Student: The target is a PemK/MazF family toxin from a Campylobacterales type II toxin-antitoxin system, and the binder is a nanobody.

Target sequence: MVGDIYYINMPYSDFTKSKGRPVLVFQSISKDDFLILPLTSNLSREGIKITTEDIADGSLKKDSVIIVPKLTAVDSSLIKGSKFIASLKEKSFLHVKKTLCEKLEC

Starting nanobody: QVQLVESGGGLVQVGGSLRLSCVVSGSVPGLKEMGWYRQAPGKRREMVADINEYGVTIYAGSVKGRFTISRDNAKKTSYLQMNNVKPEDTGVYYCRLREHPRYWGQGTQVTVSS

Predicted starting complex, target first:
């Protein structure tokens, strides 16, 4: 879970549809709460670029950007209903943690 | 030193059941996530199931509803209950720890026959 990329279906505000989106699970806080970082294939987006060289297990279809400023809390039900995509290499996940800490001044 | 020992594999008929175990030994401060992966001949290793320290579980779509992951923290053991097995479940099953992501045990072979 932590350090892994999942395809999650996030509901829209109108509740009539959801949008599938790749996310990195950054941390599990409780039984109910996960912190995630969304991914985008828009390589001009500010964040951490990842490629197949950053993947330990599974596969990433496209080079992507981890949108580090968009740390978001989600309910664990969204993770339970998700599809596994890939795991980051340990070094790559540590880089994400360091980058986020720099922005948070921790 | 950490060791992972997978067991419980074997021959099982289509529609049957099998229970896999992974025992973690050695000095492991705080087991967080315990997972199961599998690898069929000529295929990449794939995630099957994962369980965290809060009991939150996730499954690969191909096994959801048929497989159940559980853990016994006192025994440092993860279990994979495989029900209604299919030929595509054939492979070597590995357990994994988040804290030791590079370590893979020998695995346990599961062979589904008709």
């Amino acid at each position: 879970m932590v350090g892994d990329i999942y395809y999650i279906n996030m509901p829209y505000s109108d509740f009539t549809k959801s949008k599938g989106r790749p996310v990195l699970v950054f941390q599990s806080i409780s039984k109910d709460d996960f912190l995630i970082l969304p991914l985008t294939s828009n390589l001009s987006r500010e964040g951490i670029k990842i490629t197949t060289e950053d993947i330990a297990d599974g596969s990433l279809k496209k080079d992507s950007v981890i949108i580090v400023p968009k740390l978001t809390a989600v309910d664990s039900s969204l993770i339970k209903g998700s599809k596994f995509i890939a795991s980051l290499k340990e070094k790559s996940f540590l880089h994400v943690k360091k980058t986020l800490c720099e922005k948070l001044e921790c | 030193q950490v060791q992972l020992v997978e067991s419980g594999g074997g021959l099982v008929q289509v529609g049957g059941s099998l229970r896999l175990s992974c025992v973690v030994s050695g000095s492991v401060p705080g087991l967080k996530e315990m997972g199961w992966y599998r690898q069929a001949p000529g295929k990449r290793r794939e995630m099957v199931a994962d369980i965290n320290e809060y009991g939150v579980t996730i499954y690969a779509g191909s096994v959801k509803g048929r497989f159940t992951i559980s853990r016994d923290n006192a025994k440092k053991t993860s279990y994979l209950q495989m029900n209604n097995v299919k030929p595509e479940d054939t492979g070597v099953y590995y357990c994994r720890l988040r804290e030791h992501p590079r370590y893979w045990g020998q695995g346990t072979q599961v062979t589904v026959s008709s």

Numbering sequentially along each chain, how does the nanobody sit?

Tutor: Its Glu33, in CDR1, and Asp50, in CDR2, hydrogen-bond to the backbone at the start of the target chain. More of CDR2 covers target Met1 and the stretch from Ser28 to Lys31, while CDR3 arginines pair with target Asp57 and Glu90. All structures and outcomes here come from prediction, and none is measured.

Student: Take Asn52His, Tyr54Leu and Arg96Asn. Asn52 touches target Met1 and bonds to Ser28, Tyr54 lies along target Ser28 to Lys31, and Arg96 pairs with target Asp57. How well does this variant bind?

Tutor: Probably far less well than the start. No reliable pose emerges, and the mutations cannot be judged separately.

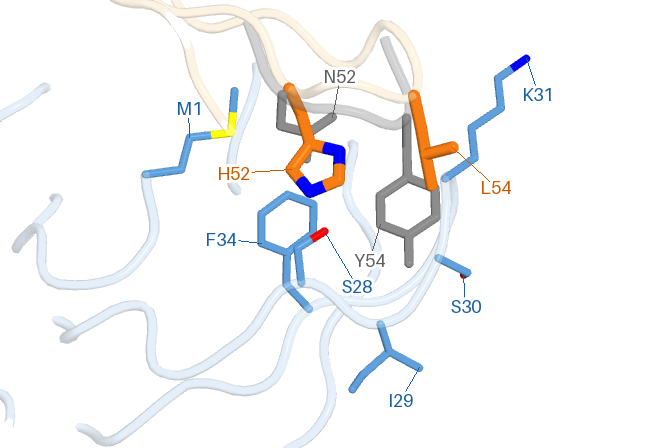
Tyr54Leu and Asn52His are laid onto the earlier pose near target Met1 and Ser28 to Lys31, with old side chains gray, new ones orange and target residues blue. Only one of the repeated predictions is pictured each time, with dashes for its possible hydrogen bonds; the text follows the consensus of the predictions, so the two can differ.

Student: Thr57 only grazes target Met1 and Lys80. Is Thr57Ala an improvement or a regression?

Tutor: Neither; it is predicted to perform on par. Alanine grazes the same residues, suggesting the hydroxyl contributes little.

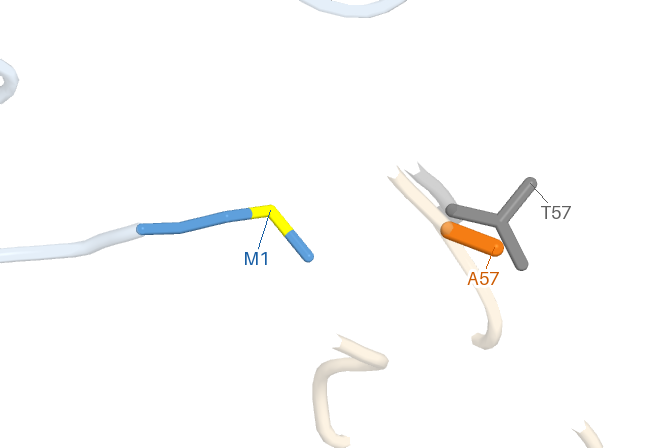
Thr57Ala is shown with target Met1.

Student: Arg96 and Arg102 pair with target Asp57 and Glu90, and Arg98 rests on target Val2. Would Arg96Ile, Arg98Tyr and Arg102Phe together outcompete the current lead?

Tutor: No, the variant is predicted to lose badly, with no dependable pose. Stripping positive charge opposite an acidic surface is a plausible cause.

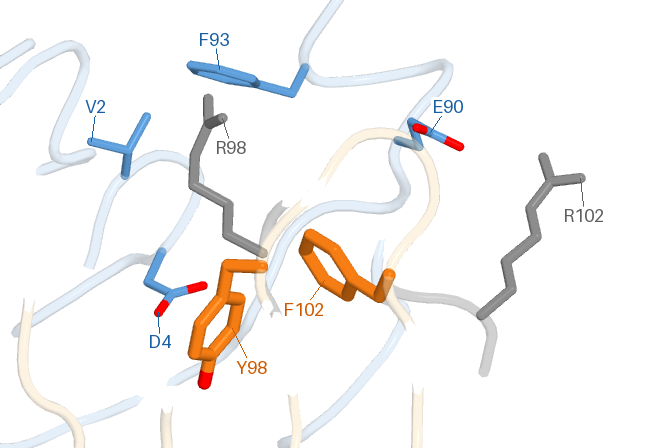
Arg98Tyr and Arg102Phe are laid onto the earlier pose near target Val2, Asp4, Glu90 and Phe93.

Student: Are Leu31Ile, Glu33Asp and Thr57Ala an upgrade? Leu31 has no steady contact, Glu33 bonds to the backbone of target Met1 and Val2, and Thr57 is peripheral.

Tutor: Yes, a predicted upgrade, and this becomes the current lead. Contacts at these positions are unchanged, so they don't explain it. The shorter aspartate might hold the same bonds with less freedom of movement, but its effect is not isolated.

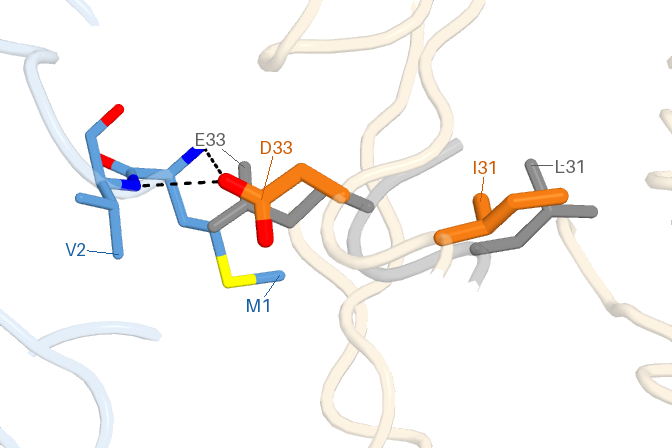
Glu33Asp and Leu31Ile are shown with target Met1 and Val2.

Student: Asp33 holds that backbone, Tyr54 bonds to the backbone of target Ile29, and Arg98 to that of target Val2. How is binding after Asp33Glu, Tyr54Leu and Arg98Val?

Tutor: Probably much weaker, and the model cannot place the binder confidently. Glutamate served at position 33 in the start, so I suspect the other mutations more.

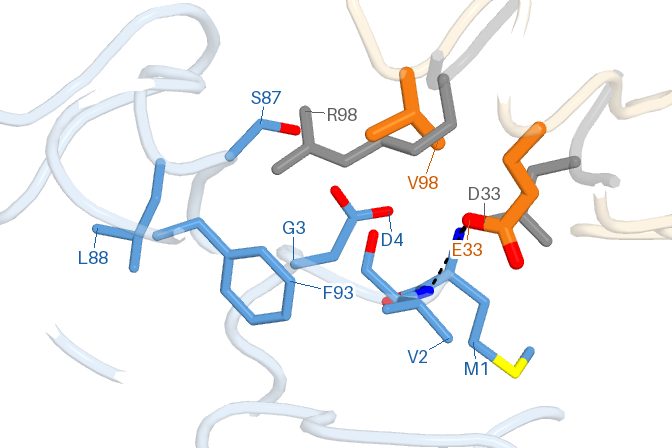
Asp33Glu and Arg98Val are shown with target Met1 to Asp4 and Phe93.

Student: Do Asp50Glu, Ile58Arg and Arg98Gly improve or set back the current lead? Asp50 and Arg98 bond to the target backbone, and Ile58 nestles against target Met1, Tyr6 and Ile79.

Tutor: They are a large predicted regression, without a credible pose. Arginine may suit that greasy patch poorly, though either other mutation could be responsible.

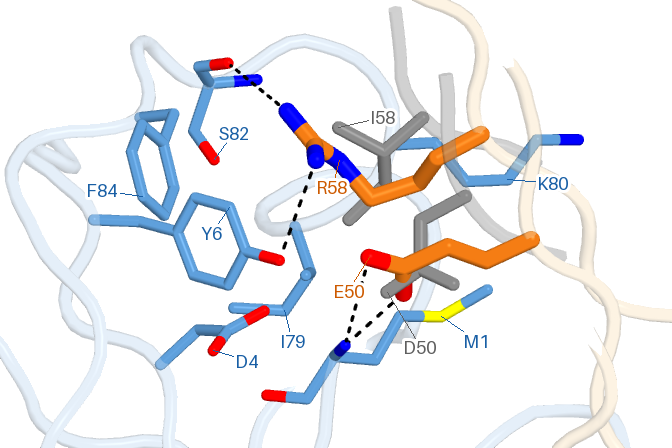
Ile58Arg and Asp50Glu are shown with target Met1, Asp4, Tyr6 and Ile79.

Student: Pro101 leans on target Glu90. Would Pro101Ala outcompete the current lead?

Tutor: Yes, it is expected to, and it is carried forward. Alanine makes no steady contact, so the benefit may come from freeing CDR3 of proline's backbone constraint.

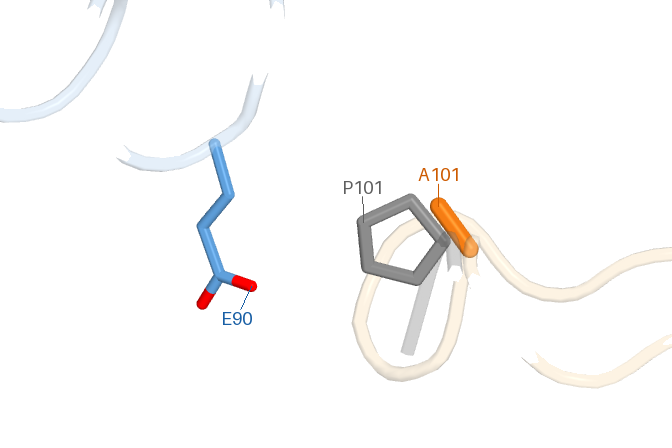
Pro101Ala is shown with target Glu90.

Student: Are Tyr54Lys, Val56Ile and Arg96Trp an upgrade? Tyr54 covers target Ser28 to Lys31, Val56 touches target Met1, Lys31, Phe34 and Lys80, and Arg96 pairs with target Asp57.

Tutor: No, a steep predicted downgrade, with no trustworthy pose. Lysine beside target Lys31, crowding and a missing salt bridge are all candidate causes.

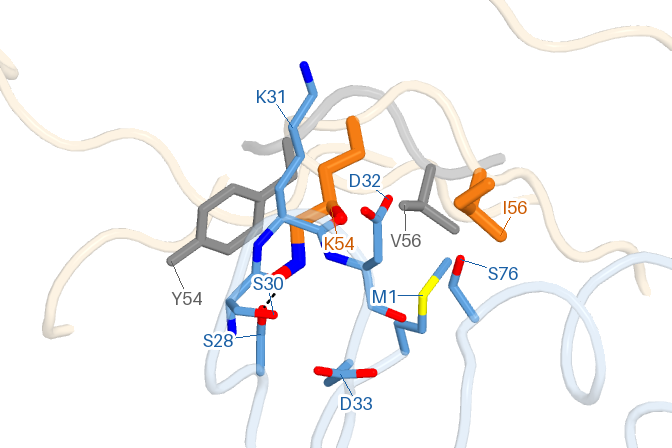
Tyr54Lys and Val56Ile are shown with target Met1, Ser28, Ser30, Lys31 and Ser76.

Student: Arg98 bonds to the backbone of target Val2 and touches Gly3. How well does Arg98Leu bind?

Tutor: Probably less well than before. Leucine only brushes target Met1, Val2 and Asp4. Its side chain cannot donate a hydrogen bond, which likely explains the drop.

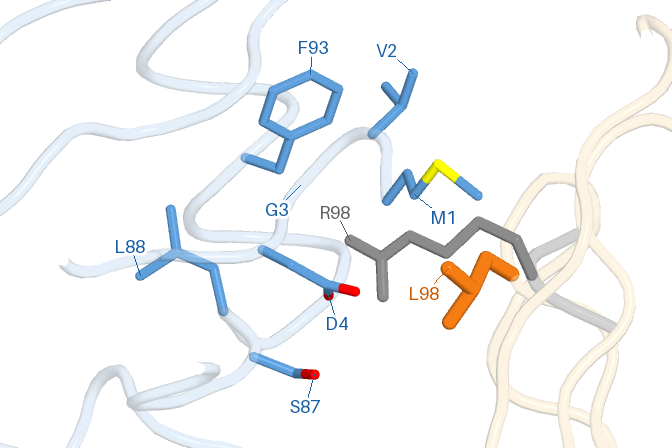
Arg98Leu is shown with target Met1 to Asp4 and Phe93.

Student: Asp50 bonds to the backbone of target Met1 but sits near the like-charged target Asp4. Is Asp50Ile an improvement or a regression?

Tutor: A predicted regression. Isoleucine still touches target Met1, but the bond goes, as does one from binder Lys64 to target Lys80. These losses seem to outweigh any relief of repulsion.

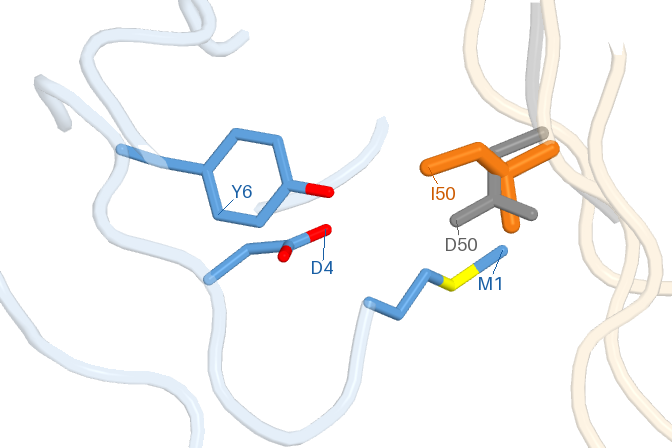
Asp50Ile is shown with target Met1, Asp4 and Tyr6.

Student: Asn52 touches target Met1 and bonds to Ser28. Would Asn52Trp outcompete the current lead?

Tutor: No, it would plausibly lose by a wide margin, as no convincing complex is predicted. Tryptophan is probably too bulky for a site that a small polar residue fills.

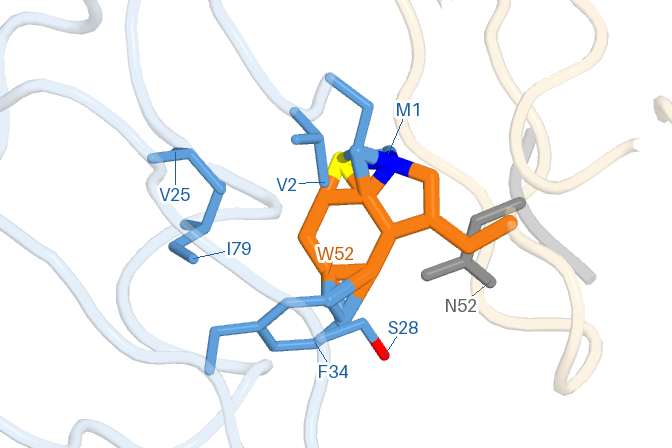
Asn52Trp is shown with target Met1, Val2, Ser28 and Phe34.

Student: Glu99 has no steady contact with the target. Is Glu99Gly an upgrade?

Tutor: Yes, a large predicted upgrade, and it becomes the current lead. Glycine makes no steady contact either, but other residues shift. Binder Arg96 trades target Asp57 for Asp4, Arg98 pairs with target Glu90, and Lys32 bonds to target Gln27. Added flexibility, or removing a negative charge near an acidic surface, may let CDR3 settle differently.

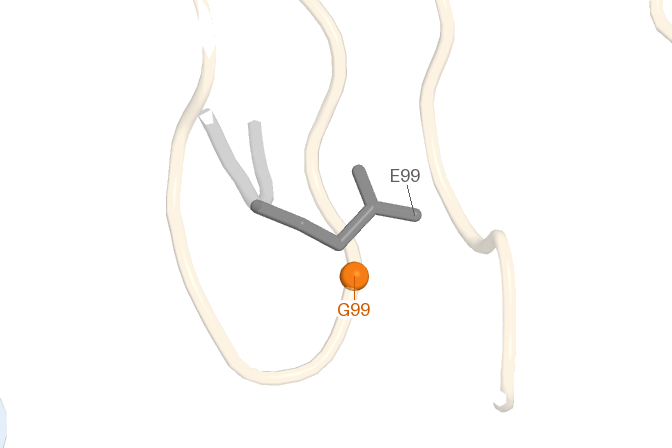
Glu99Gly is shown, with no target residue close enough to draw.

Student: Asp50 bonds to target Met1, and Val56 touches target Lys31, Phe34, Ser76 and Lys80. Arg102 now pairs with target Asp4 and Glu90. How is binding after Asp50Asn, Val56Thr and Arg102Tyr?

Tutor: Probably far weaker. Thr56 bonds to the backbone of target Lys31, and Tyr102 to target Val2, Gly3 and Asp4. These apparently cannot replace what goes, including the salt bridges at 102 and the backbone bond at 50.

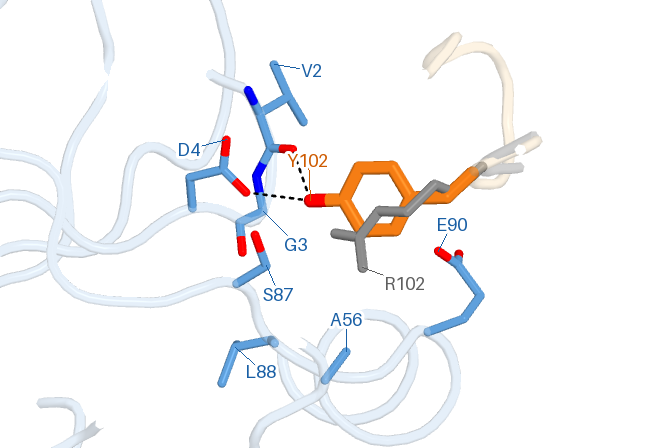
Arg102Tyr is shown with target Val2, Gly3, Asp4, Leu88 and Glu90.

Student: Arg96 pairs with target Asp4 and bonds to Ser87. Is Arg96Gly an improvement or a regression?

Tutor: A predicted regression. Glycine holds neither partner, and although binder Tyr37 picks up target Asp4, Arg102 loses its salt bridge to target Glu90. The arginines seem to work as a network.

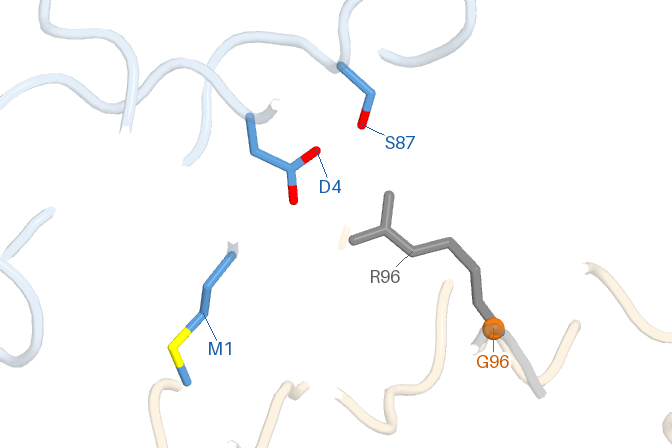
Arg96Gly is shown with target Met1, Asp4 and Ser87.

Student: Ile58 touches target Met1, Tyr6 and Ser82, while Arg96 and Arg102 share target Asp4. Would Ile58Phe, Arg96Tyr and Arg102Phe outcompete the current lead?

Tutor: No, they are predicted to lose heavily, and the pose changes. Phe58 meets target Gly81 to Lys83, Tyr96 has no steady partner, and Phe102 lands on target Asp57, Gly58 and Phe84. Losing the salt bridges may unmoor CDR3.

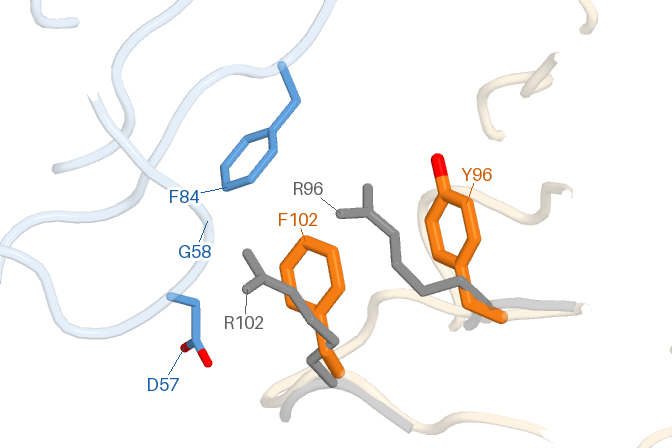
Arg102Phe and Arg96Tyr are shown near target Asp57, Gly58 and Phe84, with the old binder laid onto the new pose.

Student: Tyr54 spans target Ser28 to Lys31 and bonds to the Ile29 backbone. Is Tyr54Val an upgrade?

Tutor: No, a predicted downgrade. Valine reaches only target Lys31, so tyrosine's broad ring and hydrogen bonding probably both help.

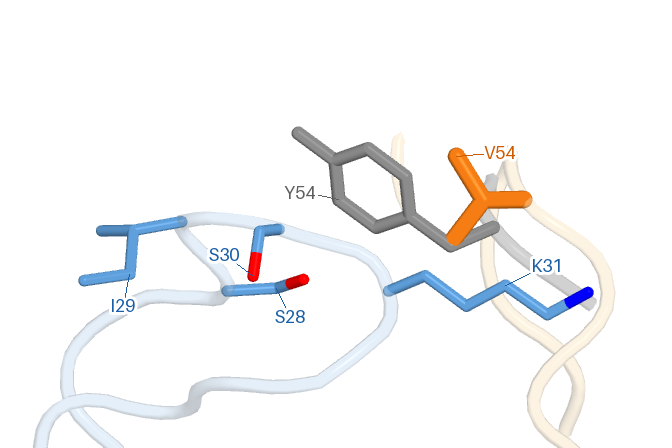
Tyr54Val is shown with target Ser28 to Lys31.

Student: Asp33 bonds to the backbone of target Met1 and Val2. How well does Asp33Thr bind?

Tutor: Probably far less well. Threonine touches target Met1 without those bonds, and binder Asp50 and Arg98 lose their backbone bonds too. The carboxylate appears to organize this whole grip.

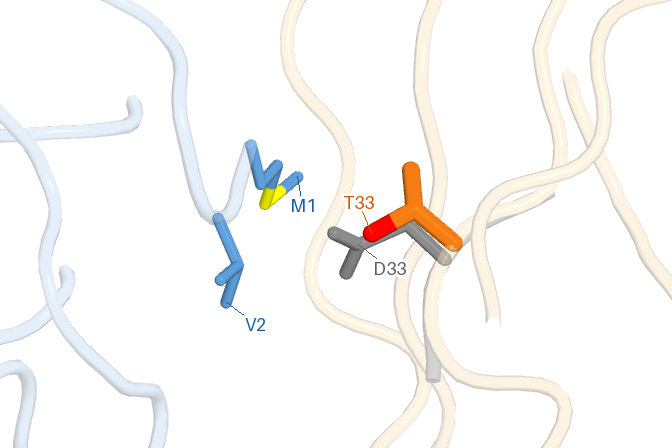
Asp33Thr is shown with target Met1 and Val2.

Student: At that same backbone contact, is Asp33Val an improvement or a regression?

Tutor: A severe predicted regression, with no settled pose. Valine's side chain cannot accept hydrogen bonds, which fits a need for a carboxylate here.

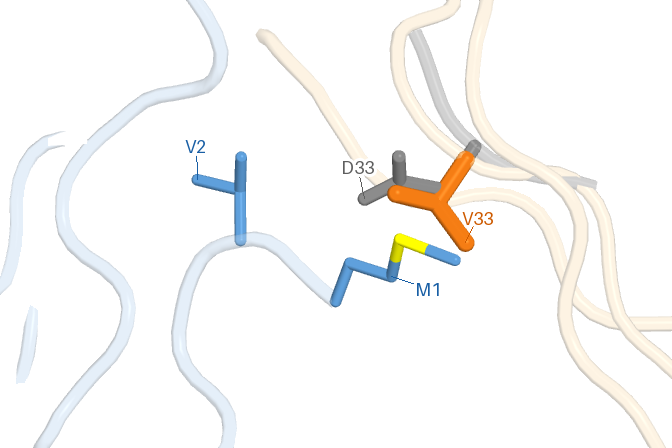
Asp33Val is laid onto the earlier pose beside target Met1 and Val2.

Student: Asp33 holds target Met1 and Val2, Tyr54 covers target Ser28 to Lys31, and Arg102 pairs with target Asp4 and Glu90. Would Asp33Asn, Tyr54Val and Arg102Leu outcompete the current lead?

Tutor: No, they are expected to fall far behind. Asn33 touches target Met1 without bonding, Val54 meets only target Lys31, and Leu102 skims target Glu90. Tyr54Val hurts alone, and the other losses probably add to it.

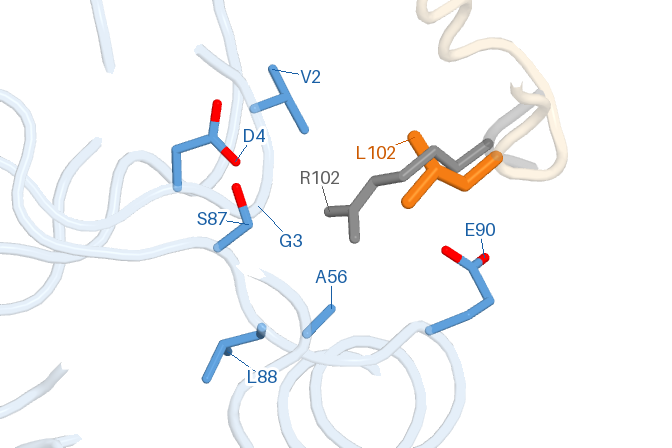
Arg102Leu is shown with target Val2, Asp4, Leu88 and Glu90.

Student: Which design is best overall?

Tutor: The one carrying Leu31Ile, Glu33Asp, Thr57Ala, Glu99Gly and Pro101Ala. It is predicted to bind far better than the start, with a confidently modelled interface.

Final nanobody: QVQLVESGGGLVQVGGSLRLSCVVSGSVPGIKDMGWYRQAPGKRREMVADINEYGVAIYAGSVKGRFTISRDNAKKTSYLQMNNVKPEDTGVYYCRLRGHARYWGQGTQVTVSS

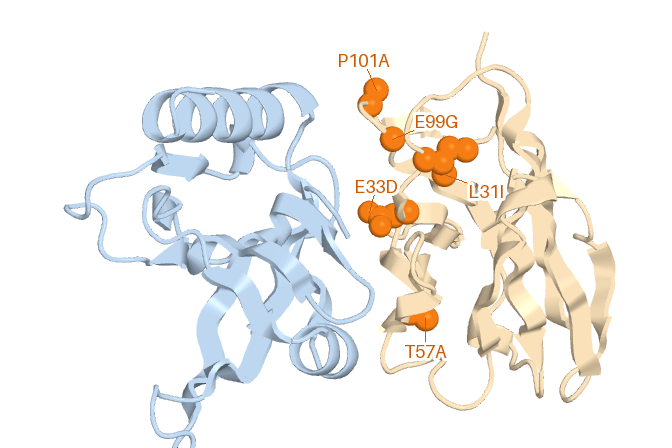
The final complex is shown with the target pale blue, the binder pale orange and side chains that differ from the start as orange spheres.

Student: What does this target want from a binder?

Tutor: The predictions favor a hydrogen-bonding grip on the backbone of target Met1 and Val2, from carboxylates at binder positions 33 and 50 and arginine at 98. Beside it, they favor a small polar Asn52 for target Ser28 and an aromatic Tyr54 along target Ser28 to Lys31. Binder Val56 and Ile58 supply compact hydrophobic packing, though neither is varied alone.

Target Asp4 and Glu90 appear to want positive partners, supplied by binder Arg96, Arg98 and Arg102. Small residues at 99 and 101 are favored without steady contacts of their own, perhaps because they let those arginines settle. The predictions argue against losing the carboxylates, adding bulk at 52, shrinking Tyr54, or trading the arginines for uncharged side chains.